# Fitting a minibinder to a hydrophobic patch on dihydrodipicolinate reductase

The surface this binder covers is mostly a stretch of strands, rich in aromatic and other nonpolar side chains, with loops contributing a leucine, a glycine and a tyrosine. It belongs to dihydrodipicolinate reductase from Pseudooceanicola antarcticus, though the sequence may represent just one domain. Every structure here was predicted, and every effect on binding was computed rather than measured.

Target sequence: MCQTTSSALPTPIATVALAMSLLSTIPAPAGAEDFLPIETRADFLDLVDGAKLTTLGMTLYIRSDGRITGTAYGARLRGEWEWSDAYFCRTLSWGGQNLPLNCHSVTLLSRTLRMTEQEGQGTFVDFFLQN

Starting binder: MLSPEQRRLLRELVRLLRRLKRATDPAARRQLARQAVAVAQQMYREAGGPEVAEAAEPKLMEVFINDPALRREAFRHQMGGQ

Predicted starting complex, target first:
Amino acid sequence: MCQTTSSALPTPIATVALAMSLLSTIPAPAGAEDFLPIETRADFLDLVDGAKLTTLGMTLYIRSDGRITGTAYGARLRGEWEWSDAYFCRTLSWGGQNLPLNCHSVTLLSRTLRMTEQEGQGTFVDFFLQN
Amino acid sequence: MLSPEQRRLLRELVRLLRRLKRATDPAARRQLARQAVAVAQQMYREAGGPEVAEAAEPKLMEVFINDPALRREAFRHQMGGQ
Repeated sequence: MCQTTSSALPTPIATVALAMSLLSTIPAPAGAEDFLPIETRADFLDLVDGAKLTTLGMTLYIRSDGRITGTAYGARLRGEWEWSDAYFCRTLSWGGQNLPLNCHSVTLLSRTLRMTEQEGQGTFVDFFLQN
Repeated sequence: MLSPEQRRLLRELVRLLRRLKRATDPAARRQLARQAVAVAQQMYREAGGPEVAEAAEPKLMEVFINDPALRREAFRHQMGGQ
């Protein structure tokens, strides 16, 4: 079965599916404005190259040469990144820990850059862009 | 200026950090650290600016900077989606 057959089949299943979807569906976030996607390396670098990115306990710099530098909780943070398809994919090392490659969807609302792990399927971290 | 909701979250953050300072059980400390980070992240999501960082970060750093295990938990939770 193509998972699209619900549109070709009787309405009773659609009614049940709608109810199930409503019960299963997480309401949209409350924010007044929607984050907009950043889908290319060029658009991403236009935002981050030369910028200081800050979030809880951390300052990051994302460099055009594929390096990540910064500090987290008073210790040096380092990493590498590349843009793959529409995702920011990076590894990080910090405080004796190595975080594996994780590819993030990147979205923007005003000066807030949202990185959502697992290609947009996971949780997110918001970074504030400072020129 | 912090919003009324951000001020409420800042009070909750302070309460969690005080409990964390007193807690001795490692599992309880990890849970409190995750809760504190989540509250602080909620503040950032709502403010989206340096005022939130200025209000929250020093309080967190005072607790976390001298506890390597809690710093690692906070970092991993924040960057690893725990």

The 82-residue minibinder met the target with helices 2, 3 and 4. Each variant was built on the running best and compared with it. Swaps always refer to binder residues.

## 1. V37A and I65S

V37, in helix 2, rested on target L56, while I65, in helix 3, grazed target Y73. With V37A and I65S, predicted binding was much weaker.

Neither replacement held a steady contact, and binder Q78 stopped packing against L56. Small gains at target T55 and Q130 apparently could not offset the thinner cover around that leucine.

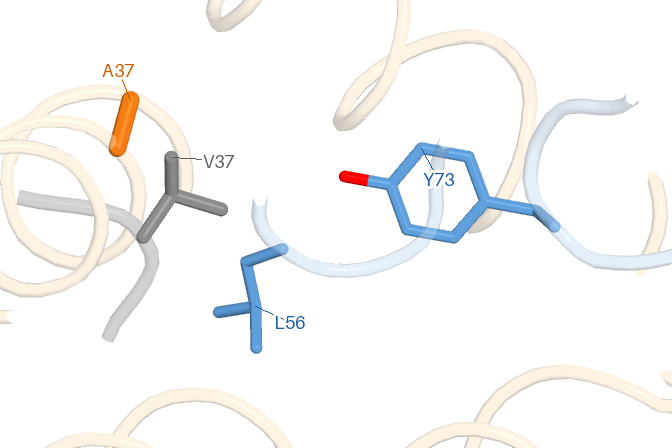
V37A near target L56 and Y73, with the old side chain gray, the new one orange and target residues blue. These views use one predicted model apiece and draw its polar contacts as dashes; the text goes by what most predictions agree on, which may be fewer bonds.

## 2. Y44A and G81A

Y44, in helix 2, lay against target T55 and L56, and loop residue G81 brushed target E117 and T123. Together, Y44A and G81A were predicted to be very damaging.

The complex could not be modelled with confidence. Removing the ring may have left a gap, but the two swaps cannot be separated.

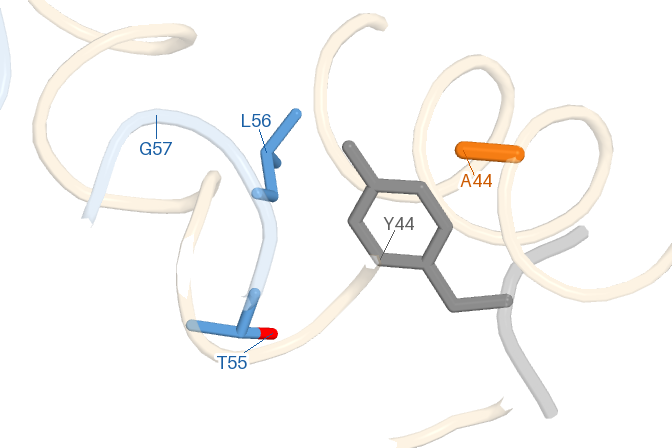
Y44A overlaid on the running best's pose, beside target T55, L56 and G57.

## 3. Y44L, R45F and A74I

Y44L replaced the same tyrosine, R45F changed its helix 2 neighbor on target F124, and A74I enlarged a helix 4 residue on target Y73. Predicted affinity fell.

L44 moved to target F128, F45 only skimmed target D126, and I74 stayed on Y73. Binder Q78 also lost its packing on L56, so extra hydrophobicity seems to have brought a poorer fit.

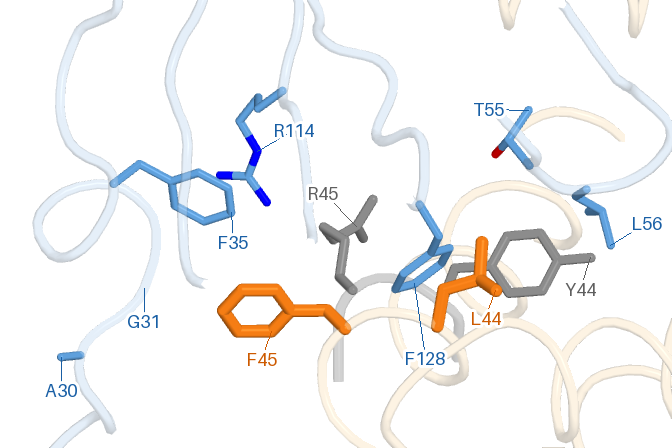
R45F and Y44L, with target residues including T55, L56, R114 and F128.

## 4. E57S, R72I and M79Y

E57, in helix 3, touched target G57. In helix 4, R72 lay along target W94 and Q97, and M79 met target M58. The predicted effect of E57S, R72I and M79Y was strongly negative.

No reliable pose emerged. Branched isoleucine and rigid tyrosine may follow this surface less easily than the long, flexible chains they replaced.

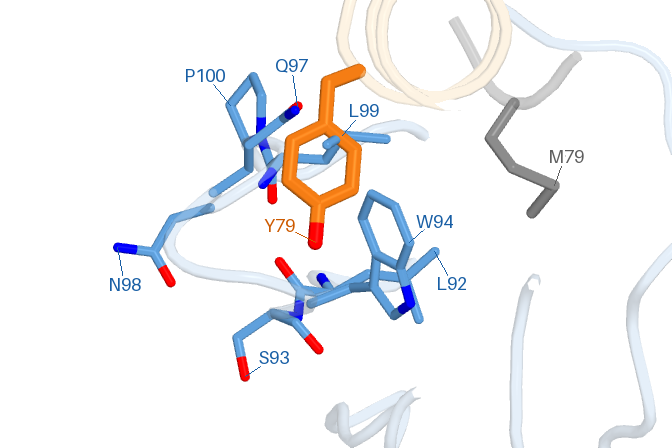
M79Y overlaid on the running best's pose, near target L92, W94, Q97 and L99.

## 5. Y44T, E57Q and F64M

Y44T and E57Q altered the contacts with target T55, L56 and G57, while F64M removed a helix 3 ring from target Y73. The combination was predicted to be harmful.

T44 reached target L56 and F128, and Q57 hydrogen-bonded to the G57 backbone. M64 hardly met Y73, so lost ring-to-ring packing may have outweighed those gains.

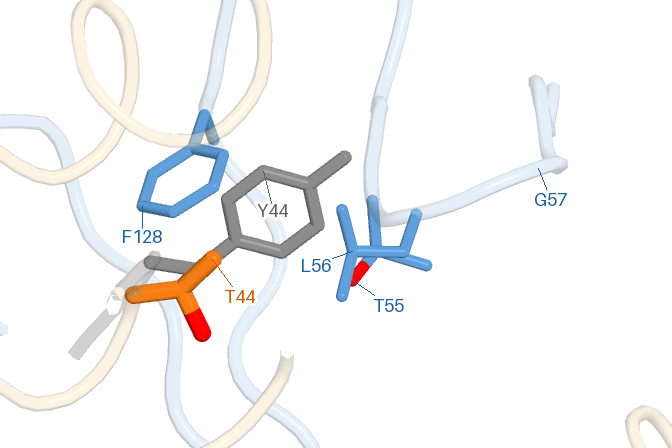
Y44T among target T55, L56, G57 and F128.

## 6. G49M and A74L

G49, in helix 3, sat at the fringe of target F128, and A74 was tucked against target Y73. Predicted affinity fell sharply with G49M and A74L.

The binder's placement became uncertain. Both swaps added bulk, so crowding is plausible, as is the loss of glycine's backbone freedom.

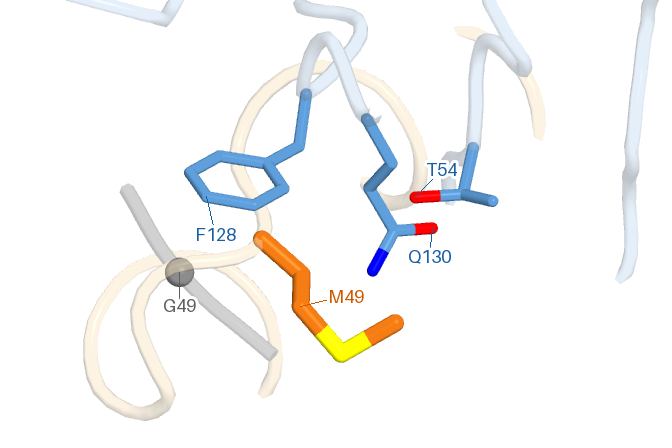
G49M overlaid on the running best's pose, near target T54, F128 and Q130.

## 7. R45Q, F64M and F75Y

F75, in helix 4, nestled among target M58, A72, Y73, L77, W94 and L99. F75Y came with R45Q and F64M, at the contacts with target F124 and Y73. Predicted binding was far weaker.

There was no trustworthy complex to inspect. Burying a hydroxyl in a nonpolar pocket is usually costly, though the other swaps could share the blame.

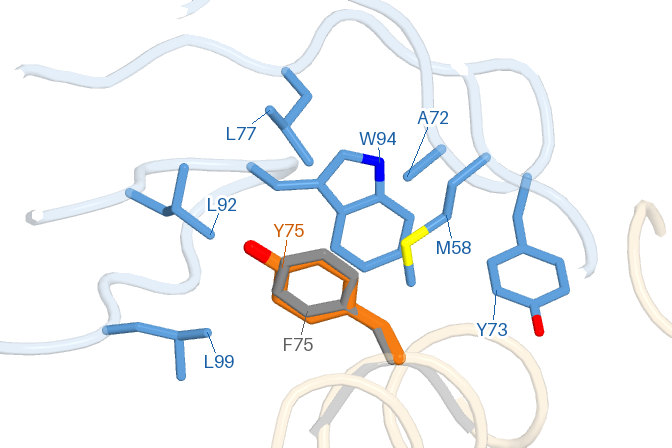
F75Y with target M58, A72, Y73, L77, L92, W94 and L99.

## 8. E57G, M61Q and Q78E

Q78, in helix 4, hydrogen-bonded to target Y73 and the L56 backbone, and packed on L56 and M58. In helix 3, E57 touched target G57 and M61 touched Y73. E57G, M61Q and Q78E were predicted to be highly damaging.

E78 kept both bonds and added one to target T55, and Q61 bonded to the L56 backbone. However, binder G57 made little contact, and binder positions 61 and 75 lost Y73. The extra bonds probably could not repay lost packing and a partly buried charge.

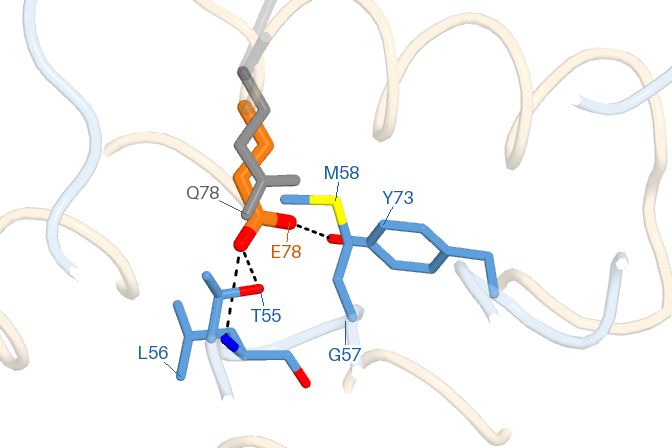
Q78E beside target T55, L56, G57, M58 and Y73.

## 9. Y44F, P50A and A74S

Y44F removed a hydroxyl near target T55 and L56, P50A replaced a helix 3 proline on target F128, and A74S put a polar group at the Y73 contact. The predicted effect was severely negative.

No dependable pose was found. Proline both stiffens a backbone and stacks well on aromatic rings, so its loss is one possible cause.

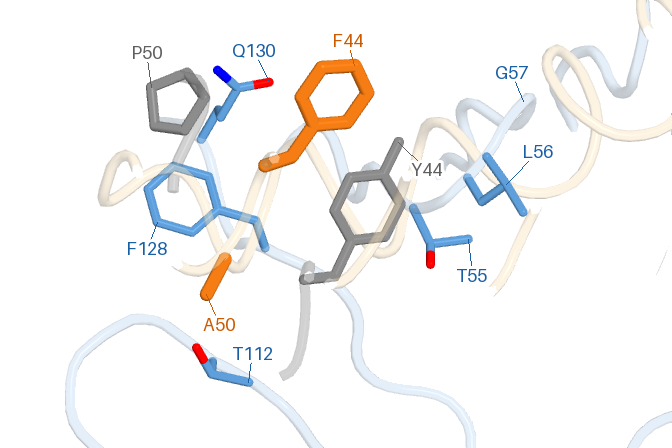
Y44F and P50A overlaid on the running best's pose, near target T55, L56 and F128.

## 10. E57L and Q78F

E57L and Q78F made two polar residues hydrophobic, one touching target G57 and the other bridging target L56 and Y73. Predicted affinity dropped steeply.

The binder could not be placed confidently. Phenylalanine cannot make glutamine's side-chain hydrogen bonds, which may have helped position helix 4.

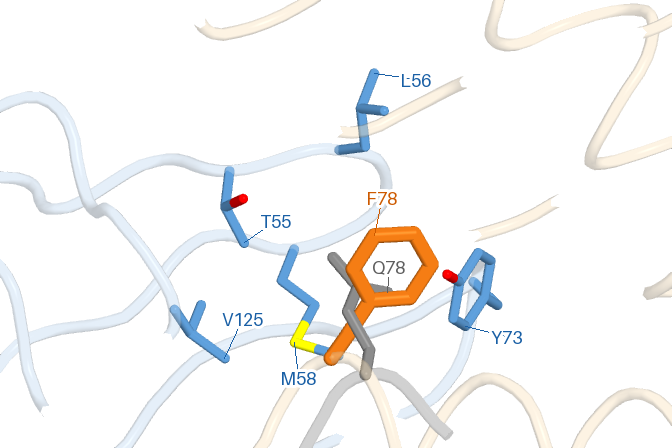
Q78F near target T55, L56, M58, Y73 and V125.

## 11. R71A, Q78L and M79F

R71 hydrogen-bonded to the backbone of target Y73 and lay against Y73 and W94. R71A joined two other helix 4 swaps, Q78L and M79F, both at contacts with target M58. This set was predicted to be very harmful.

The modelled arrangement was unreliable. Two hydrogen-bonding side chains had disappeared at once, a likely contributor.

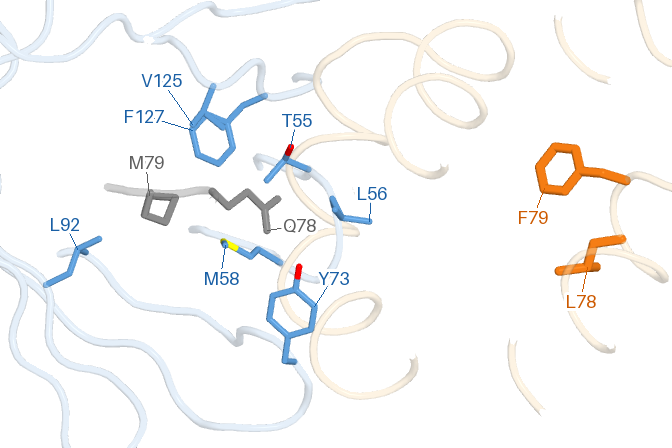
Q78L and M79F overlaid on the running best's pose, near target L56, M58, Y73 and F127.

## 12. I65G and R71K

I65G removed a side chain that grazed target Y73, and R71K changed the basic residue on Y73 and W94. Predicted binding was stronger, and this variant became the running best.

K71 preserved arginine's backbone bond and packing, G65 had no steady contact, and binder F75 slipped off Y73. These contacts do not explain the gain.

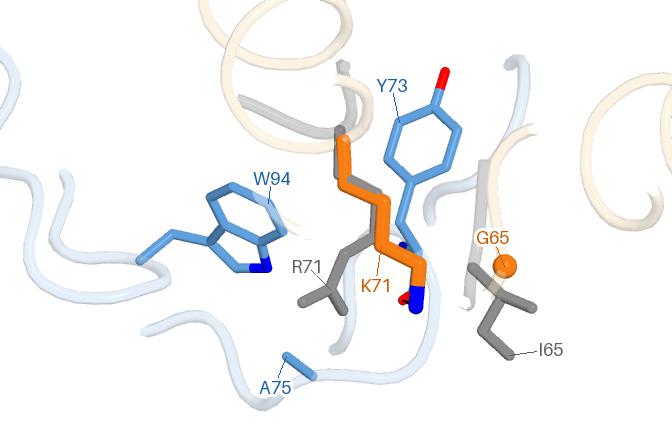
R71K and I65G near target Y73, A75 and W94.

## 13. Y44L and V52A

In the new running best, Y44 hydrogen-bonded to target T54 and packed on T55 and F128, while V52, in helix 3, had no steady contact. Y44L with V52A was predicted to be harmless, leaving the running best unchanged.

L44 packed on target L56 and F128, A52 stayed clear, and binder K71 lost its backbone bond and its W94 contact. The tyrosine's hydrogen bonds therefore looked dispensable.

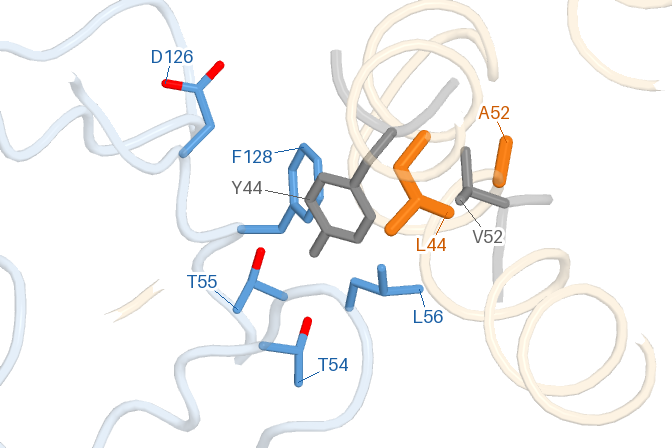
Y44L and V52A, with target T54, T55, L56, D126 and F128.

## 14. A40Y, Y44S and R76H

A40, in helix 2, touched target L56, and R76, in helix 4, brushed target Q97. A40Y and R76H came with Y44S, which removed the ring on target T55 and F128. Predicted affinity rose, and all three swaps were carried forward.

Y40 packed on L56, while S44 and H76 had no steady contacts. Binder M61 gained L56 and F75 regained Y73, although K71 lost its backbone bond and W94. Moving the tyrosine one helical turn may have enclosed L56 better, but no swap was tested alone.

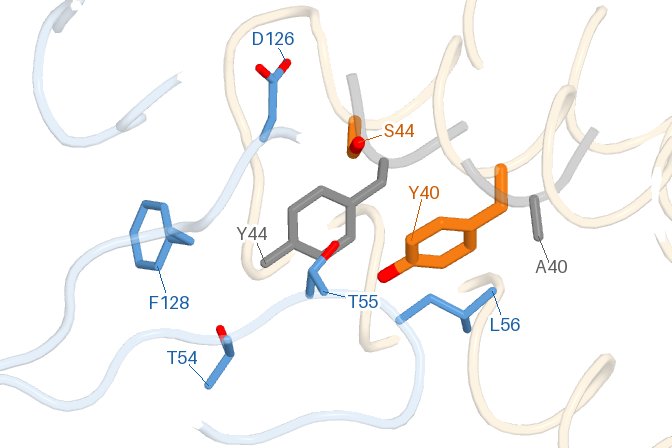
Y44S and A40Y near target T54, T55, L56, D126 and F128.

## 15. R45N, P50I and E57W

R45 lay on target F124, close to the like-charged target R114. P50 met target F128, and E57 now packed on target L56 and bonded to the G57 backbone. R45N, P50I and E57W were predicted to be strongly damaging.

All three replacements still packed there, but the G57 bond vanished and binder M61 left L56. Bulky tryptophan may have disturbed that region more than easing the charge repulsion helped.

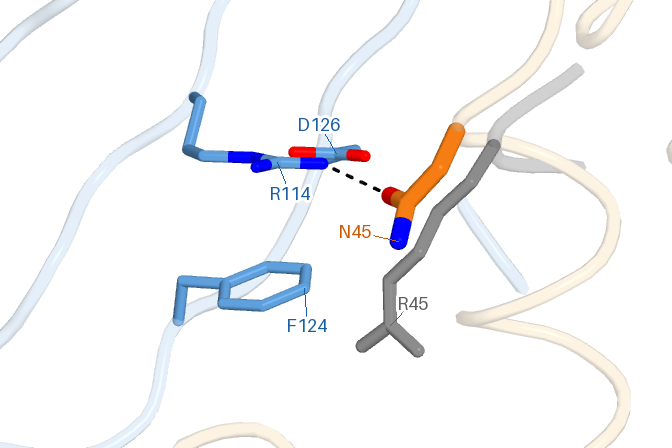
R45N beside target R114, F124 and D126.

## 16. E57D, L60V and G80S

E57D and L60V shortened two helix 3 residues on target L56. G80S changed a helix 4 residue at the margin of target L99 and E117. The trio was predicted to be tolerated, with no clear gain, and was not kept.

V60 still met L56, D57 only grazed it, and S80 skimmed target E117 and T123. Binder V37, M61 and Q78 all stopped packing on L56, so the contacts leave the neutral result unexplained.

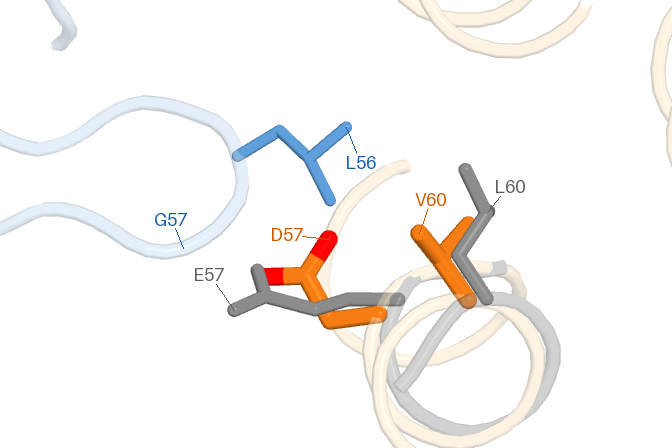
E57D and L60V next to target L56 and G57.

## 17. L60P and R72M

L60P changed a helix 3 contact with target L56, and R72M removed the charge lying along target W94 and Q97. Predicted binding was much weaker.

Both replacements kept their partners, and binder F64 gained L56 and Y73. However, binder E57 lost L56 and its backbone bond, and Q78 lost its L56 packing. Proline in mid-helix probably distorted helix 3.

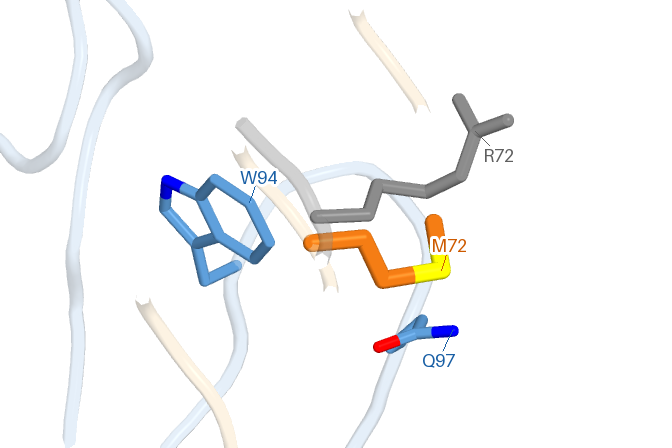
R72M against target W94 and Q97.

## What this target wants

Variant 14 was the best design overall. It carried A40Y, Y44S, I65G, R71K and R76H, with a confidently modelled interface and much stronger predicted binding than the start.

Final binder: MLSPEQRRLLRELVRLLRRLKRATDPAARRQLARQAVAVYQQMSREAGGPEVAEAAEPKLMEVFGNDPALKREAFHHQMGGQ

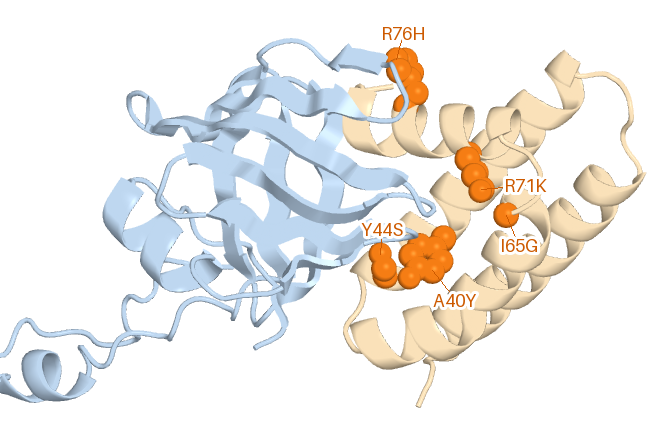
The final complex, with the target pale blue, the binder pale orange and side chains that differ from the start as orange spheres.

The predictions favor nonpolar cover around target L56, supplied by binder V37, Y40, L60 and M61. They also favor phenylalanine at 75 in the pocket lined by target M58, Y73, L77, W94 and L99, and neutral glutamine at 78, bonding to Y73 and the L56 backbone. Around these sit a small alanine at 74, flexible methionine at 79, long basic chains at 45, 71 and 72, and proline at 50 on target F128. Position 57 fared best with an acidic residue, while 44 could be small alongside Y40.

The predictions argue against proline inside helix 3, bulk at 74, rings at 79, replacing Q78, and trading packing on target Y73 for extra hydrogen bonds. Because every variant combined swaps, these position-by-position preferences remain inferences.